# Editing an antibody Fv against a blue copper domain protein

The target is a blue (type 1) copper domain-containing protein from a Gemmatimonadota bacterium, and the sequence may cover just one domain of it. All structures and outcomes here are computed, so real binding could differ.

Target sequence: MRARLMIVPLAAAILACGGSSDSTAPGTGSTGGTGGTGGTTPVATTSVEMLNTSFTPRAIRVAPGATVTWTNSDGIAHNVTFAAAANVPASANFAAGSVALQMPAAAGTYAYSCTLHPGMSGTVTVQ

Starting Fv: VH: EVQLQESGPSLVKPSQTLSLTCSVTGDSVASGIWSWIRKFPGNKLEYMGYINRGGNTHYHPSLKSRISITRDTSKNQHYLQLSSVTTEDTATYYCANANLEYWGEGTLVTVSA VL: DIVLTQSPATLSVTPGDSVSLSCRASQSISNVLHWYQQKSHESPRLLIKYASESLSGIPSRFSGSGSGTDFTLSINSVETEDFGMYFCQQGLILPATFGGGTKLEIK

The site is mostly loops: target Ser73 to Ala77, Asn93 to Ala96, and Leu116 with His117, bordered by a strand surface around Thr71. Residues are numbered sequentially along each chain, and antibody residues are marked heavy or light.

At the start, heavy Ile33, Tyr50 and Asn52 meet target Ser73 to Gly75, while heavy Arg53 rests on Thr71. Light Val32, Tyr50 and Gly91 surround target Ala77, light Leu92 covers Leu116 and His117, and light Leu94 lies against Ile76. Each candidate is built on, and compared with, the best design so far, called the baseline.

Candidate 1. Light Leu92Tyr/Ile93Val is strongly disfavored by the calculation. Light Leu92 fits against target Leu116 and His117 and hydrogen-bonds to His117 through its backbone, whereas light Ile93 only grazes Ile76. The edited Fv cannot be placed reliably, so its contacts are unknown. A rigid aromatic ring may fit poorly where the leucine sits, though the valine could contribute.

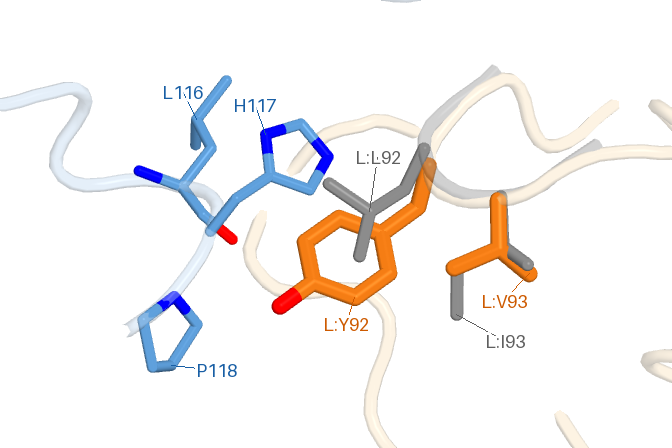
Light Leu92Tyr/Ile93Val overlaid on the baseline pose near target Leu116, His117 and Pro118, with old side chains gray, new ones orange and target residues blue. These views use one predicted model apiece and draw its polar contacts as dashes; the discussion ignores those that don't recur across predictions.

Candidate 2. With heavy Ile33Gln and light Val32Leu/Tyr50Gln, computed binding drops steeply. The original residues touch target Ser73, Ala77 with Leu116, and Ala77 with Asn93, respectively. No dependable complex emerges. Flexible, polar glutamines may be poor substitutes for these packing surfaces, and the longer leucine may crowd its neighbors, but the effects cannot be separated.

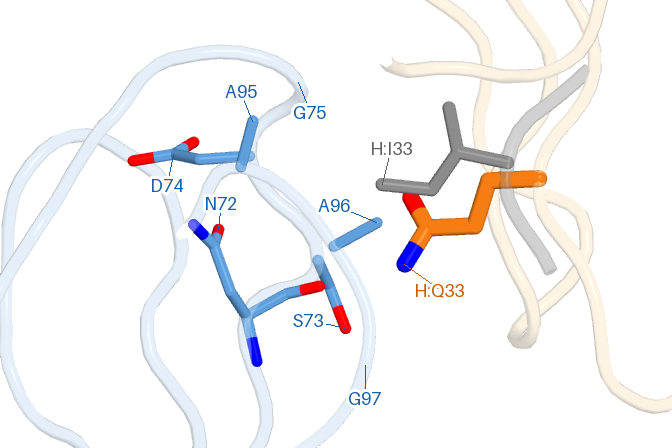
Heavy Ile33Gln overlaid on the baseline pose near target Ser73, Asp74 and Gly75.

Candidate 3. The calculation strongly disfavors heavy Ile33Arg with light Leu92Gly, and the pose is again uncertain. Arginine puts a long, charged chain where isoleucine meets target Ser73. Glycine removes the side chain covering Leu116 and His117. Either could plausibly unsettle the interface.

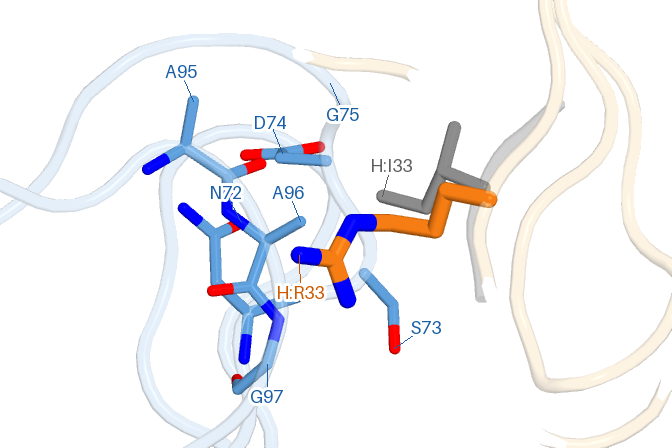
Heavy Ile33Arg overlaid on the baseline pose near target Ser73, Asp74 and Ala95.

Candidate 4. Light Tyr50Phe raises computed binding and enters the baseline. The ring keeps target Ala77 and Asn93 and now reaches Phe94. As the pose shifts, heavy Arg53 gains a salt bridge to Glu49, heavy Ile33 reaches Asp74, and the hydrogen bond from heavy Tyr50 moves from the Asp74 backbone to that of Gly75. Only a hydroxyl has been removed, which suggests that a wholly nonpolar ring settles better here and lets the rest of the Fv adjust.

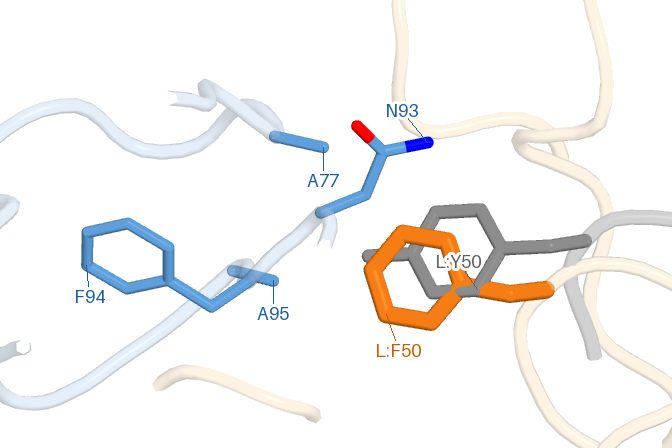
Light Tyr50Phe beside target Ala77, Asn93, Phe94 and Ala95.

Candidate 5. Heavy Asn52Asp with light Leu92Phe sends computed binding far down. Heavy Asn52 rests on target Ser73 and hydrogen-bonds to its backbone. Aspartate lacks the amide donor and brings negative charge near target Asp74, while phenylalanine puts a ring into the leucine's spot on Leu116 and His117. Both are possible causes, but the placement is too uncertain to check them.

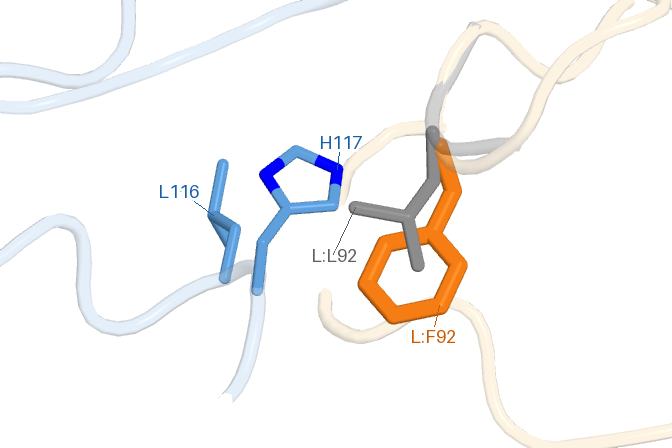
Light Leu92Phe overlaid on the baseline pose near target Leu116 and His117.

Candidate 6. Light Asn31Glu/Val32Lys/Gly91Phe is heavily disfavored by the calculation, with no trustworthy pose. In the baseline, light Asn31 hydrogen-bonds to target Asn93, light Val32 touches Ala77 and Leu116, and light Gly91 makes a backbone-to-backbone hydrogen bond with Ala77. Such a close approach probably leaves little room for a phenyl ring, and lysine would bring charge onto a nonpolar patch.

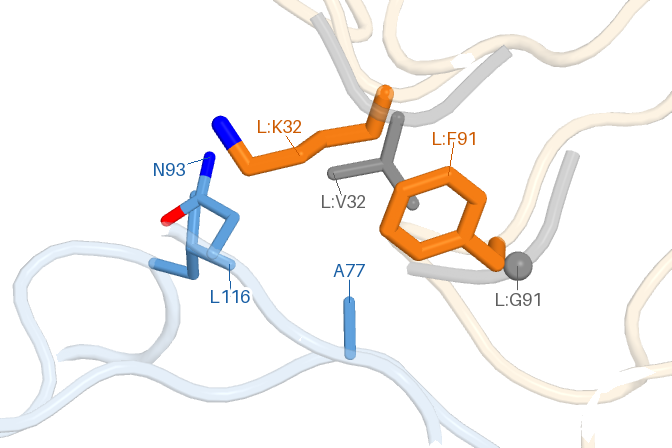
Light Val32Lys/Gly91Phe overlaid on the baseline pose near target Ala77, Asn93 and Leu116.

Candidate 7. Computed binding falls sharply for heavy Asn99Ser with light Phe50Tyr. The serine loses asparagine's faint contact with target Ala95 and Ala96. The restored tyrosine keeps Asn93 but leaves Ala77 and Phe94. In the shifted pose, heavy Asn52 no longer lies against Ser73, nor heavy Ala98 against Ala96. This agrees with candidate 4 on the hydroxyl, although the serine may share the cost.

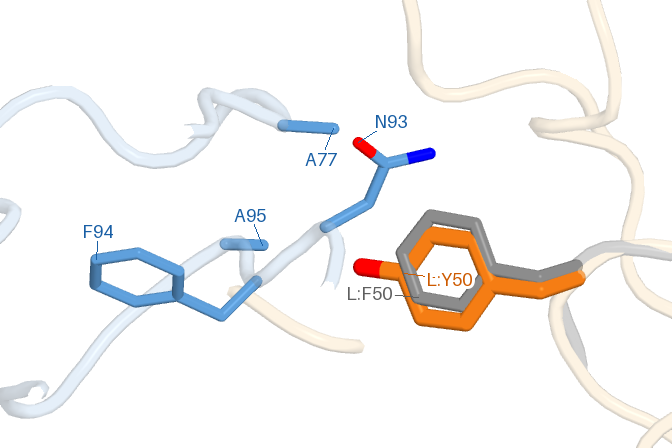
Light Phe50Tyr near target Ala77, Asn93 and Phe94, with the baseline overlaid on the new pose.

Candidate 8. Heavy Ile33Leu/His58Arg/Ala98Gly is favored by the calculation, and all three edits carry forward. Leucine keeps target Ser73 but lets go of Asp74, and glycine loosens the contact with Ala96. Where histidine made no lasting contact, arginine reaches out to form a salt bridge with Asp74 and a hydrogen bond with target Asn52. The pose moves, heavy Arg53 hydrogen-bonds to Thr71, and heavy Tyr50 bonds to the Asp74 backbone again. The salt bridge is an appealing explanation, but no edit is tested alone.

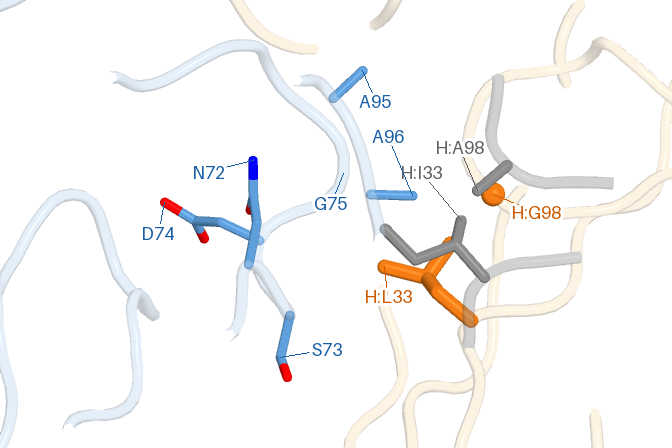
Heavy Ile33Leu/Ala98Gly beside target Ser73, Asp74, Ala95 and Ala96.

Candidate 9. For heavy Tyr50His with light Phe50Val, computed binding goes down. Histidine only skims target Asp74 and Gly75 and loses the tyrosine's hydrogen bond. Valine gives up Ala77 and Phe94 and scarcely reaches Asn93. The shifted pose also pulls light Leu92 off His117. Heavy Asn99 gains hydrogen bonds to the Ala95 and Ala96 backbones, but these apparently cannot make up for shrinking both aromatic side chains.

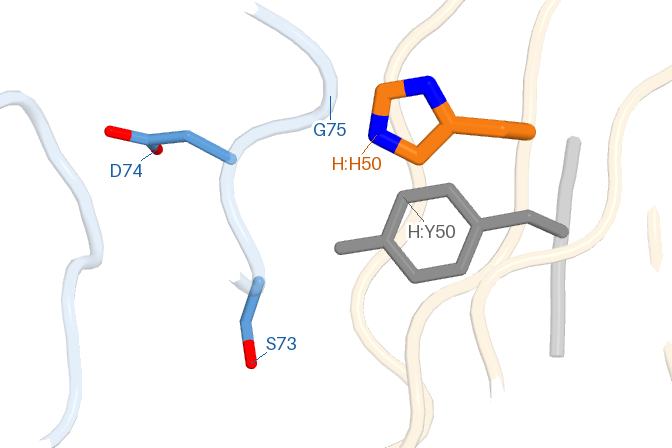
Heavy Tyr50His beside target Ser73, Asp74 and Gly75.

Candidate 10. Heavy Gly54Leu with light Ala96Leu makes computed binding go up, and the pair joins the baseline. Neither original residue has a consistent target contact. Heavy Leu54 now lies across Glu49 and Leu51 on the target's strand, while light Leu96 brushes Gly75 and Ile76. Both add nonpolar surface without displacing existing contacts. The heavy leucine's firmer contact suggests it matters more, though the pair is only tested together.

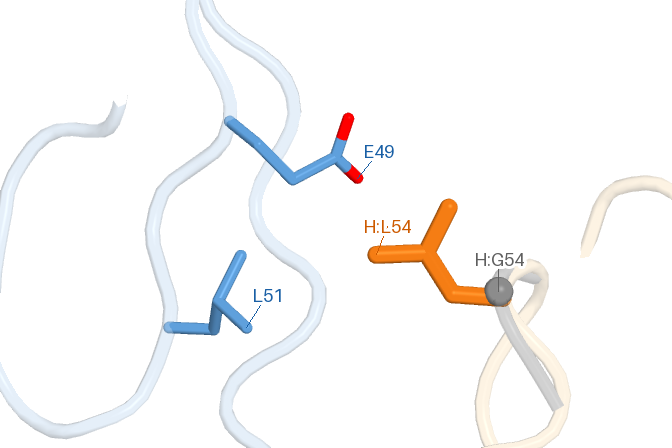
Heavy Gly54Leu beside target Glu49 and Leu51.

Candidate 11. The calculation disfavors heavy Leu33Lys with light Leu92Ser/Ile93Asn by a wide margin. Lysine trades target Ser73 for Asp74 and hydrogen-bonds to the Asp74 and Ala95 backbones as the pose shifts. Serine keeps the backbone hydrogen bond to His117 but no longer covers that residue or Leu116. Asparagine, like isoleucine, just grazes Ile76. The new polar bonds may not repay the lost packing and the cost of taking lysine out of water.

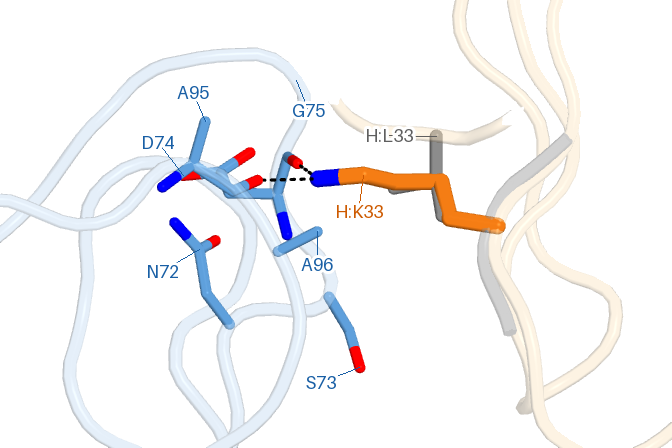
Heavy Leu33Lys beside target Ser73, Asp74 and Ala95.

Candidate 12. Heavy Arg58Asn leaves computed binding essentially unchanged, and the baseline keeps arginine. By this stage the arginine only brushes target Asn52 and Asp74, and asparagine makes no persistent contact. The salt bridge seen in candidate 8 therefore seems unnecessary in the current design.

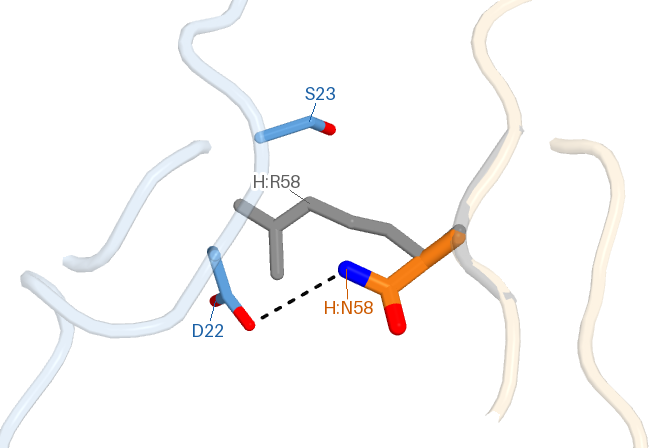
Heavy Arg58Asn with target Asp22 and Ser23, the baseline overlaid on the new pose.

Candidate 13. Heavy Arg53Lys/Arg58Gln with light Phe50Val brings a large fall in computed binding and a shifted pose. Lysine preserves both the salt bridge to target Glu49 and the contact with Thr71. Glutamine loses only marginal contacts, at a position that tolerates asparagine. Valine again abandons Ala77 and Phe94 and hardly meets Asn93, making the missing ring the likeliest cause.

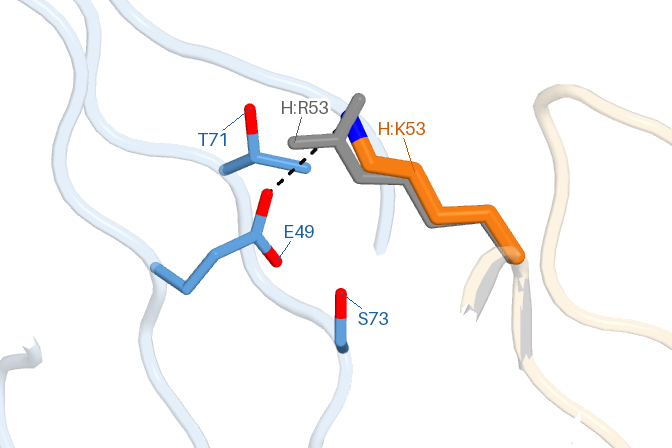
Heavy Arg53Lys near target Glu49, Thr71 and Ser73, with the baseline overlaid on the new pose.

Candidate 14. Heavy Arg58Gln/Gly98Glu with light Leu96Tyr is strongly disfavored by the calculation. Glutamate now presses against target Ala96, and tyrosine meets Gly75 and Ile76 and hydrogen-bonds to the Gly75 backbone. Glutamine stays clear of the target, and heavy Leu33 loses Ser73. These contacts do not explain so large a drop, though crowding or a partly buried charge is possible.

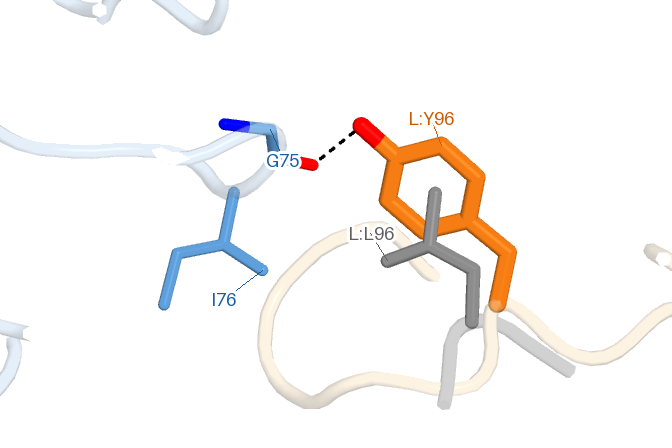
Light Leu96Tyr beside target Gly75 and Ile76.

The best design overall is candidate 10, which carries heavy Ile33Leu/Gly54Leu/His58Arg/Ala98Gly and light Tyr50Phe/Ala96Leu. Its computed binding is far above that of the starting Fv, and its interface is modelled with confidence.

Final Fv: VH: EVQLQESGPSLVKPSQTLSLTCSVTGDSVASGLWSWIRKFPGNKLEYMGYINRLGNTRYHPSLKSRISITRDTSKNQHYLQLSSVTTEDTATYYCANGNLEYWGEGTLVTVSA VL: DIVLTQSPATLSVTPGDSVSLSCRASQSISNVLHWYQQKSHESPRLLIKFASESLSGIPSRFSGSGSGTDFTLSINSVETEDFGMYFCQQGLILPLTFGGGTKLEIK

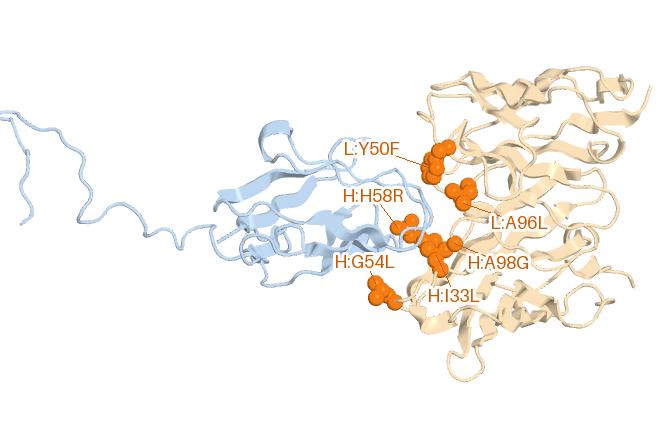
The whole final complex, with the target pale blue, the Fv pale orange and side chains that differ from the start as orange spheres.

Against this target, the predictions favor nonpolar packing around a few hydrogen bonds to the target's backbone. The clearest preference is phenylalanine at light 50, against target Ala77, Asn93 and Phe94. Beside it, the favored designs keep light Asn31 for Asn93, a compact light Val32 and Gly91 at Ala77, light Leu92 over Leu116 and His117, and light Leu94 on Ile76. They hold the Ser73 to Gly75 loop with heavy Tyr50, heavy Asn52 and an aliphatic residue at heavy 33. A positive side chain at heavy 53 pairs with target Glu49, and leucines at heavy 54 and light 96 are favored together. Heavy 58 appears to matter little in the final design.

The predictions argue against tyrosine or valine at light 50, polar or charged residues at heavy 33, aromatic or very small residues at light 92, and added bulk or charge at light 32, light 91 and heavy 98. Most of these warnings come from combined edits, so they are less certain than the preference for phenylalanine over tyrosine at light 50.